# Reading a nanobody interface with PilT, variant by variant

The target is the twitching motility protein PilT from Leptospira.

Target sequence: MKVLVDTSVWIDHLRTPDLELIELLKQGLVLQHPFVIGELSLGRIQNKSDFLNNLRQLPESKIATHKEVFQFAEIRSLASSGIGWIDAHLLASCVISRSSLFTKDKSLRRTAESLSLHVQTKS

Starting nanobody, numbered sequentially rather than by an antibody scheme: EVQLVESGGGLVQPGGSLTLSCAASGFTFSDAGMAWYRQAPGKKRELVAYINSGGNTGYMKSVKGRFTISRDNAKNSVYLQMNSLRAEDTAVYYCAAFSFLGRLSYWGQGTLVTVSS

Backbone model:
Amino acid sequence: MKVLVDTSVWIDHLRTPDLELIELLKQGLVLQHPFVIGELSLGRIQNKSDFLNNLRQLPESKIATHKEVFQFAEIRSLASSGIGWIDAHLLASCVISRSSLFTKDKSLRRTAESLSLHVQTKS
Amino acid sequence: EVQLVESGGGLVQPGGSLTLSCAASGFTFSDAGMAWYRQAPGKKRELVAYINSGGNTGYMKSVKGRFTISRDNAKNSVYLQMNSLRAEDTAVYYCAAFSFLGRLSYWGQGTLVTVSS
Repeated sequence: MKVLVDTSVWIDHLRTPDLELIELLKQGLVLQHPFVIGELSLGRIQNKSDFLNNLRQLPESKIATHKEVFQFAEIRSLASSGIGWIDAHLLASCVISRSSLFTKDKSLRRTAESLSLHVQTKS
Repeated sequence: EVQLVESGGGLVQPGGSLTLSCAASGFTFSDAGMAWYRQAPGKKRELVAYINSGGNTGYMKSVKGRFTISRDNAKNSVYLQMNSLRAEDTAVYYCAAFSFLGRLSYWGQGTLVTVSS
């Protein structure tokens, strides 16, 4: 199953390489999302230009329209879940792409788990 | 052409130490992620340790605290320091090189480590 990786996982991976993410990358299972790339572009990252260029070469997740995300958030009652707008976009992209979400953010992980979208990883 | 040549394998007693080396050529070493994998008889090859181009490291749980991966970009070399060796560490150890995000994967031929009394 393809895996969409959020900003929190990428940042942590750069500091402390995640061996599960490395294996997913090697298997070609990792999707990129333009909003995650956008968030990373605003951060402080060593060799940022090269890192972002390499992320853009990964397969792109399907991207929900703003209308689709509004409908998705309403239907799934996401307003009370403690996630942001970009997080809602990532979850919607996972539904459309039939992918899982890999995140280290607690609120987003909890929401993804309730939707059966959280990546199946080794604990 | 890309070449990865492992060395330093051998027979060692439990609790002993061993240093594996991998000499790399044929690519821009300083831009690459480097890893050590191992494969015990009848087992799947498993990722043991990884070091990114910036020198940050990650380890499998069973070796964390015992094994240290390092790199020397001036010598195009990556190393695995193995301390407190156990019988279950017996395997063929492979050096691997990754282009960023795993696009180009290269493998060495392996070096045998045997941990036995």

Nothing here is measured in a lab: the structures are predicted, and each outcome reflects how a model scores the interface.

## Position 103 in CDR3 and position 57 in CDR2

The first variant, R103Y in the binder's CDR3 loop, is a large predicted loss. The original arginine lies against target Q57 and hydrogen-bonds to its backbone. With tyrosine, the model finds no convincing way to place the binder, perhaps because a rigid ring cannot follow the same path as a long, flexible side chain.

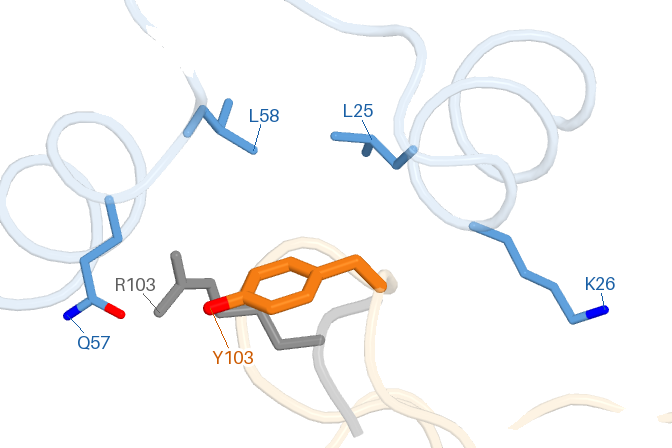
R103Y overlaid on the earlier pose, with the old side chain in gray, the new one in orange, and target L25, K26, Q57 and L58 in blue. Each close-up shows one of several predicted models, with close polar atoms joined by dashes; the discussion ignores those that don't recur across predictions.

T57I, in CDR2, comes out behind the starting design in the prediction. Threonine and isoleucine both only graze target T16 and P17, so the contacts do not explain the drop.

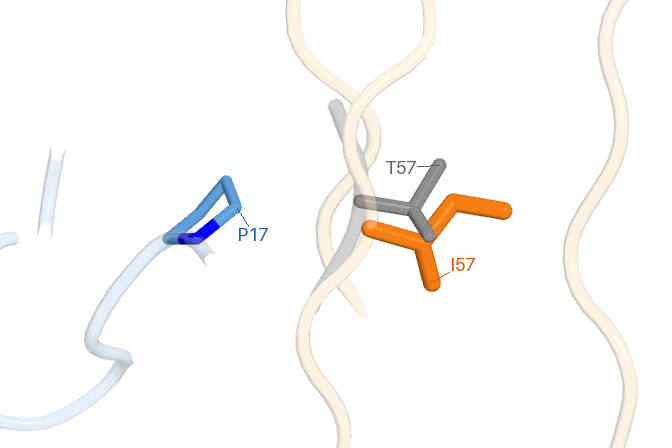
Binder mutation T57I beside target P17.

Back in CDR3, R103H is expected to hurt. Histidine keeps no consistent contact with the target. Shorter than arginine and usually neutral, it probably cannot bridge the distance to target Q57.

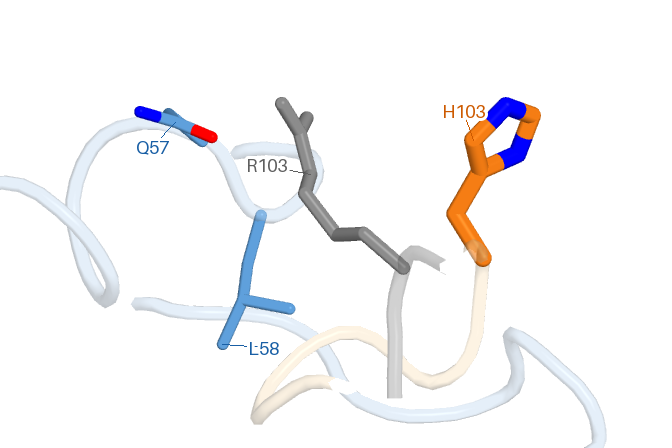
R103H near target Q57 and L58.

R103M is predicted to destabilize the complex severely, and the binder's placement becomes uncertain. Methionine is long and flexible, but it has no charge and cannot donate a side-chain hydrogen bond to target Q57. That suggests flexibility alone is not enough here.

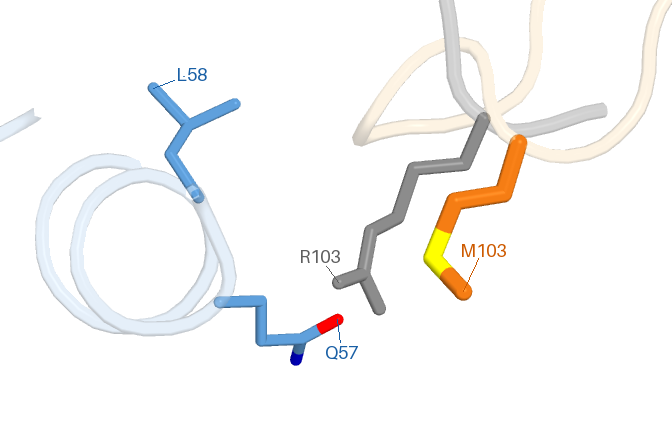
R103M on the earlier pose, with target Q57 and L58.

## The CDR2 and CDR3 contact patches

Combining N56R in CDR2 with F98P and L101R in CDR3 gives a variant far inferior by the score, with no reliable pose. In the starting design, binder N56 rests on target R15 and P17, binder F98 on target K26, and binder L101 among target W10, L25, N54, L55 and L58. A charge in that mostly hydrophobic patch could be costly, and proline could distort the loop, but this variant cannot separate the effects.

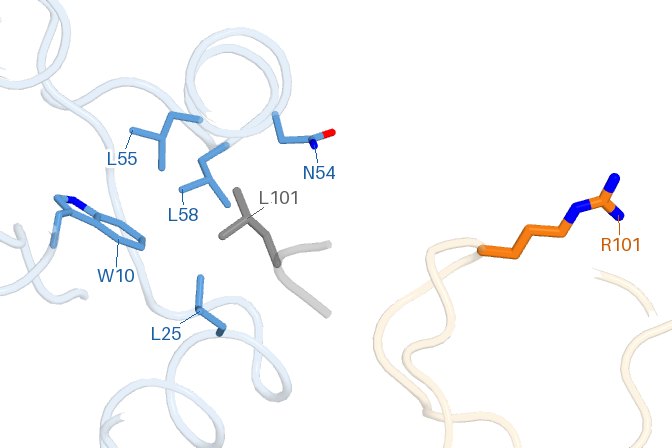
L101R on the earlier pose, among target W10, L25, N54, L55 and L58.

On its own, N56R brings a large predicted loss, so this one mutation is enough to unsettle the modelled complex. The compact asparagine fits against target R15 and P17. Arginine may be too bulky for that spot, and it would also put a positive charge beside the target's own arginine.

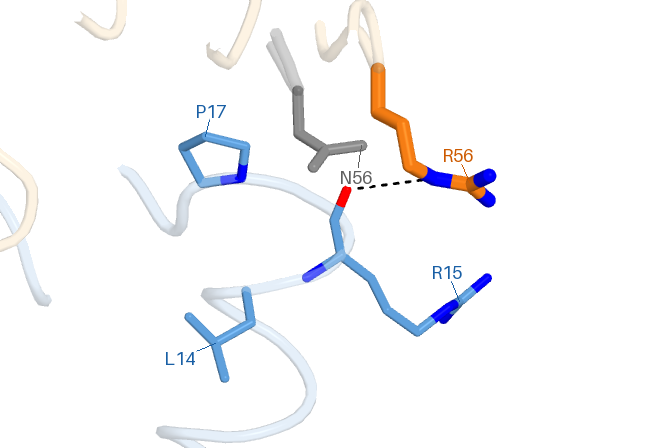
N56R beside target L14, R15 and P17.

The variant carrying N56I, Y59I and R103Q falls far behind in the prediction and cannot be placed with confidence. It changes the binder residues that meet target R15, P17 and Q57, along with a CDR2 tyrosine that only brushes target L19. No single mutation can be assigned the blame.

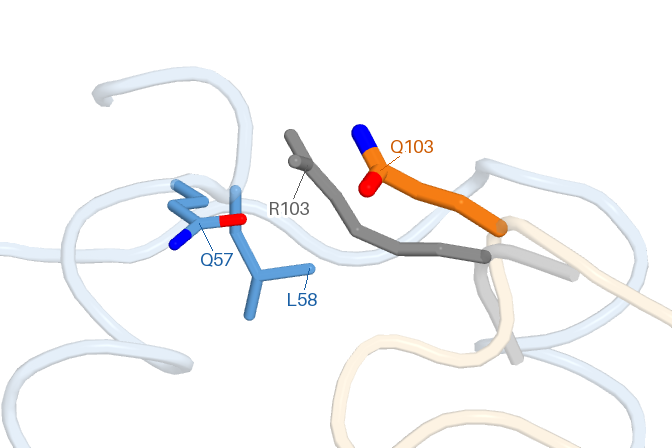
R103Q on the earlier pose, near target Q57 and L58.

Together, Y50V, Y59V and S105T are expected to hurt badly, leaving the pose unresolved. Binder Y50, in CDR2, lies across target P17 and I22, whereas binder Y59 and S105 merely skim target L19 and K26, respectively. Losing the broad ring at position 50 is a plausible cause, though it is not isolated here.

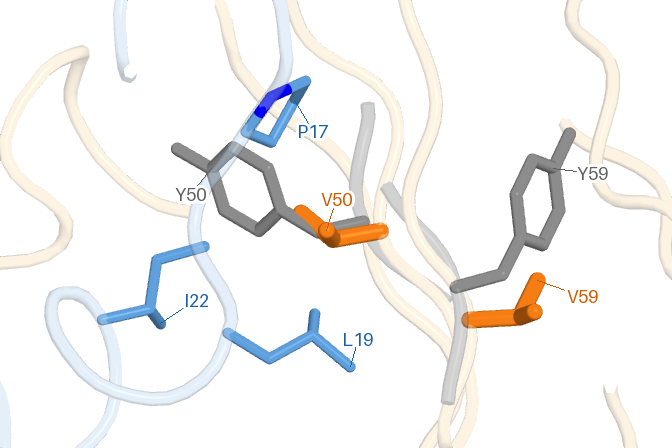
Y50V and Y59V with target P17, L19 and I22.

A variant with Y59W, F100V and R103S scores far below the starting design, and no dependable pose emerges. It enlarges the ring near target L19 while shortening two CDR3 side chains. Valine probably cannot cover target F51 and N54 as binder F100 does, and serine lacks arginine's reach toward target Q57.

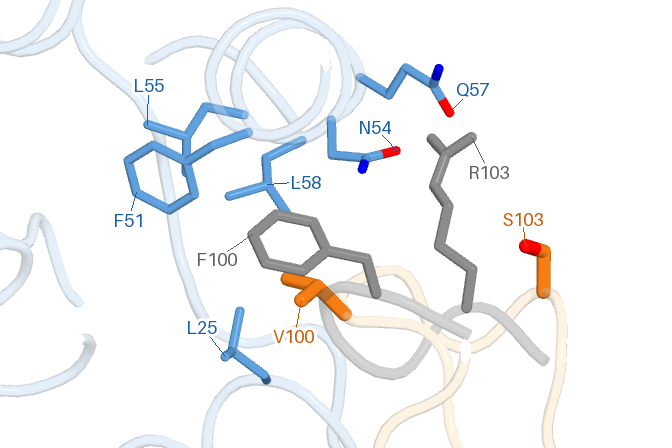
F100V and R103S on the earlier pose, with target F51, N54 and Q57 among the residues drawn.

## CDR2 around target P17

For Y50D, the prediction is a large loss, with no trustworthy arrangement of the two proteins. Tyrosine offers a flat face to the nonpolar target residues P17 and I22. Aspartate removes that face and adds a charge that prefers water, a likely mismatch for this surface.

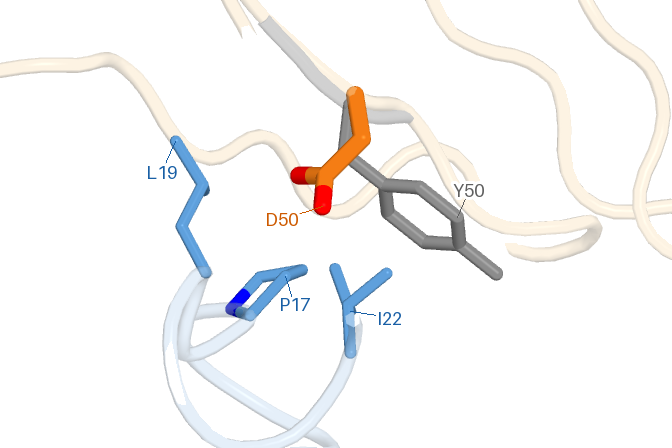
Y50D on the earlier pose, facing target P17, L19 and I22.

N56M is predicted to destabilize the complex greatly. As with arginine at this position, the model cannot settle on a pose. Since methionine is neutral, repulsion from target R15 cannot explain both results, and a need for asparagine's small size and polar amide fits better.

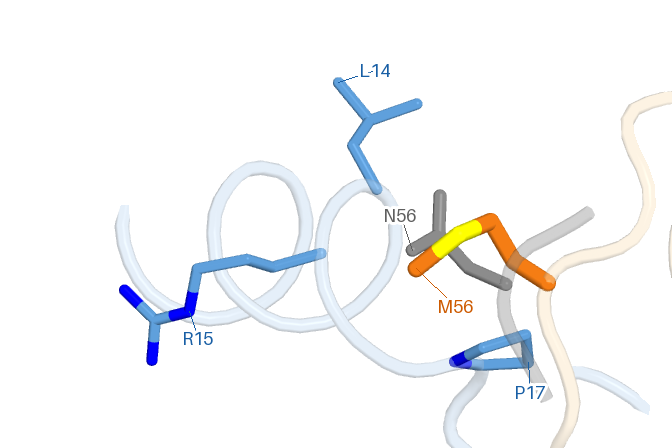
N56M beside target L14, R15 and P17.

G58Y is inferior by the score. The glycine lightly touches target P17 and L19, while the tyrosine presses on target T16 and the binder shifts. In the new pose, binder L47 meets target T16, binder Y50 meets target R15, and binder S53 hydrogen-bonds to target N47. In exchange, the binder's framework loses the hydrogen bond from Y37 to target E23 and the packing of L47 against target L19 and I22. The new contacts apparently do not repay the old ones.

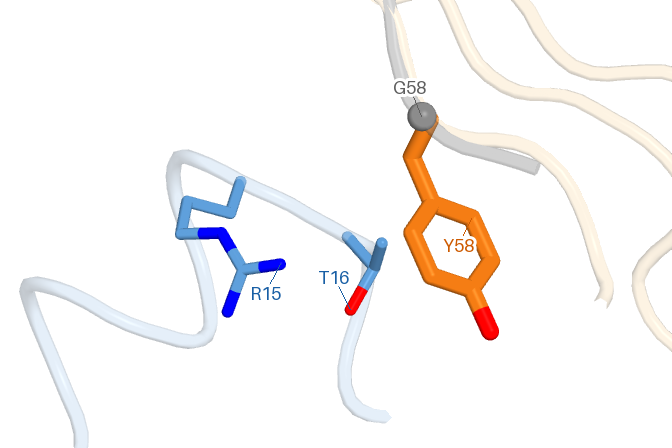
G58Y near target R15 and T16, with the old binder overlaid on the new pose.

## CDR3 along target F51 to Q57

R103K comes out about level in the prediction and is not carried forward. Lysine only grazes target Q57, without arginine's hydrogen bond. Because tyrosine, histidine and methionine all fare worse, a long, positively charged side chain may matter more than that particular bond.

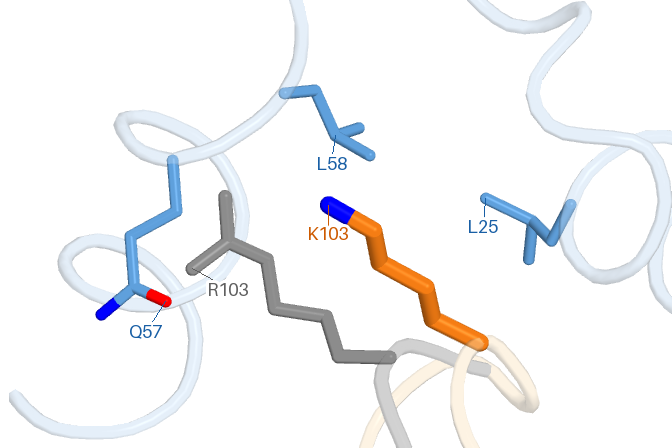
R103K with target L25, Q57 and L58.

G58M, F100T and R103S together produce a large predicted loss and no credible pose. The variant adds bulk near target P17 and L19, removes the ring that meets target F51 and N54, and drops the charge beside target Q57. Any of these could contribute.

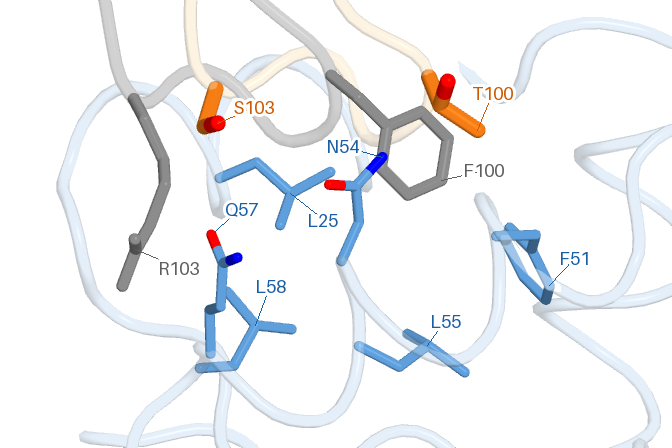
F100T and R103S with target residues including F51, N54 and Q57.

## The surface around target L19 and I22

Y59I alone is a predicted gain, and it replaces the start as the best design so far. Isoleucine, like tyrosine, makes only glancing contact with target L19, so the contacts offer no clear reason. The same mutation appeared earlier alongside N56I and R103Q, which shows how a poor combination can hide a useful change.

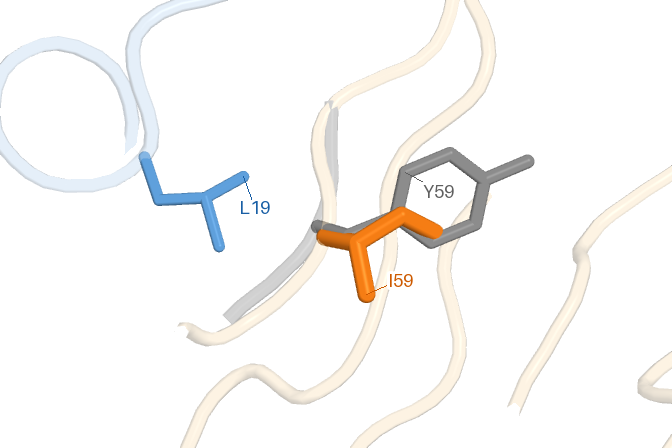
Y59I beside target L19.

Added to that design, Y50H is expected to hurt greatly, and the binder's position is no longer well defined. Histidine keeps a ring, but a smaller and more polar one. Taken with Y50D, this suggests that target P17 and I22 favor tyrosine's larger aromatic surface.

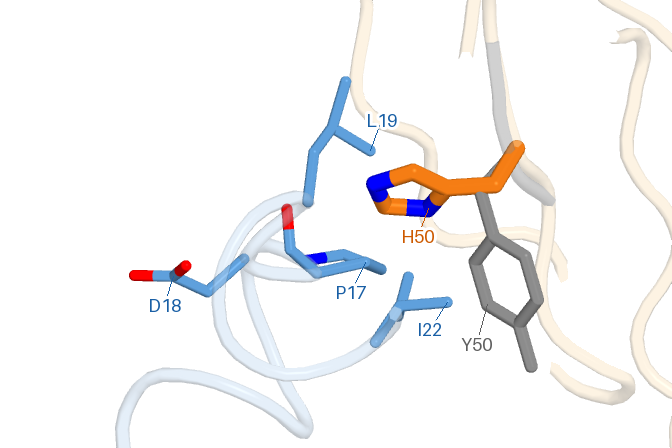
Y50H on the earlier pose, with target P17, D18, L19 and I22.

F98L, in CDR3, comes out ahead in the prediction and joins Y59I in the best design so far. In the Y59I design, binder F98 only brushes target I22, and leucine does the same. Binder R103 even loses its hydrogen bond to target Q57, so the contacts leave this gain unexplained.

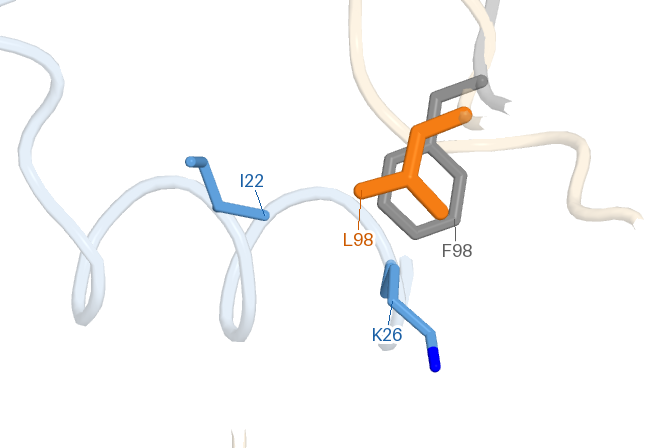
F98L near target I22 and K26.

## CDR1 and the middle of CDR3

D31S, A32F and G102A are together predicted to stabilize the complex, and all three are carried forward. The two CDR1 positions make no lasting target contact before or after. In CDR3, glycine 102 barely reaches target L25 and K26, whereas alanine sits against both, perhaps filling a small gap with its methyl group. That is the most visible explanation, but G102A is not tested alone. Elsewhere, binder N52 gains contact with target P17, and binder K44 comes close to target K122, a potentially unfavorable pairing of like charges.

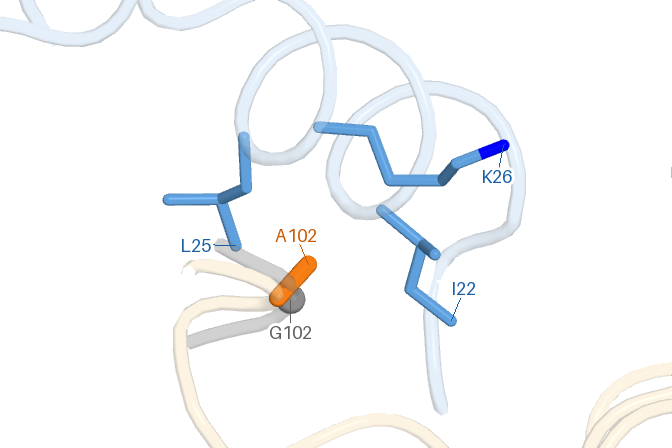
G102A with target I22, L25 and K26.

With T57P, L101V and R103G, the prediction falls far behind the best design so far. Proline keeps a faint contact with target P17 but loses the one with T16. Valine meets target N54 and Q57 where leucine met N54 and L58. Glycine gives up both the packing and the hydrogen bond to target Q57, a bond that binder R103 had regained. Binder F100 picks up target W10, L25 and L55, and the two lysines separate, but binder N52 loses target P17 and binder A102 loses target L25. The trimmed loop seems to fit less well, though each mutation's share is unknown.

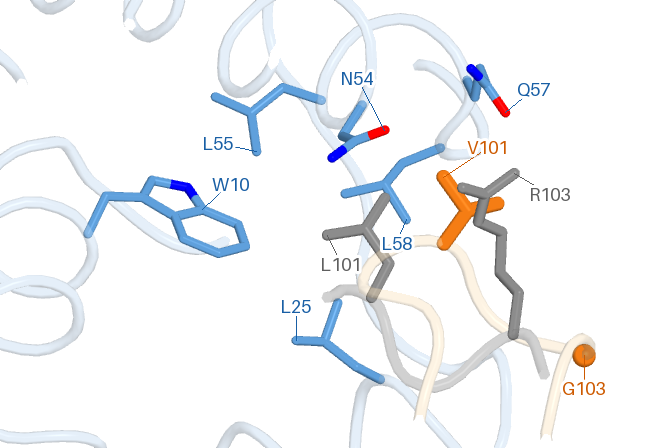
L101V and R103G with target W10, L25, N54, L55, Q57 and L58.

## The whole interface

The best design overall carries D31S, A32F, Y59I, F98L and G102A. It is far superior to the start by the score, and its interface is predicted with confidence.

Final sequence: EVQLVESGGGLVQPGGSLTLSCAASGFTFSSFGMAWYRQAPGKKRELVAYINSGGNTGIMKSVKGRFTISRDNAKNSVYLQMNSLRAEDTAVYYCAALSFLARLSYWGQGTLVTVSS

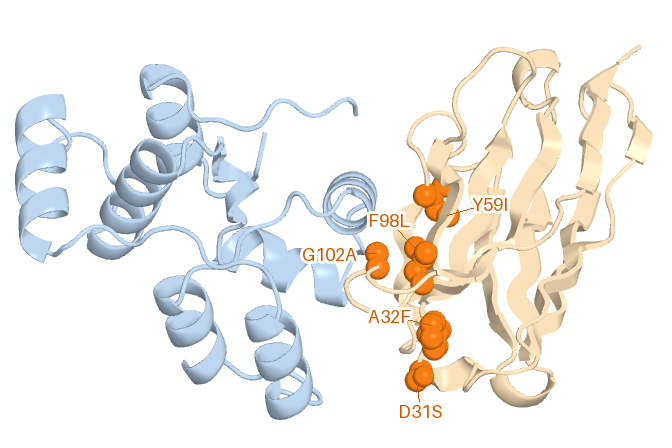
The final complex, with the target in pale blue, the binder in pale orange, and side chains that differ from the start as orange spheres.

Around target P17, the predictions favor one broad aromatic residue flanked by compact polar ones. Binder Y50 covers target P17 and I22, while binder N52 and N56 hydrogen-bond to the backbones of target L14 and R15, respectively. The framework takes part too, although no variant mutates it: binder L47 lies against target L19, I22 and E23, and binder Y37 hydrogen-bonds to target E23 and rests on K26.

In CDR3, the favored pattern is a hydrophobic run followed by a positive charge. Binder F100 meets target L14, F51 and N54, binder L101 meets target N54 and L58, and the small binder A102 fits against target L25 and K26. The evidence for these three comes only from combined mutations. Position 103, beside target Q57, does best with arginine or lysine.

At the lightly touching binder positions 59 and 98, the predictions prefer isoleucine and leucine to the original aromatic residues. They argue against smaller, more polar residues at 50, long side chains at 56, isoleucine at 57, a bulky ring at 58, and giving up the positive charge at 103.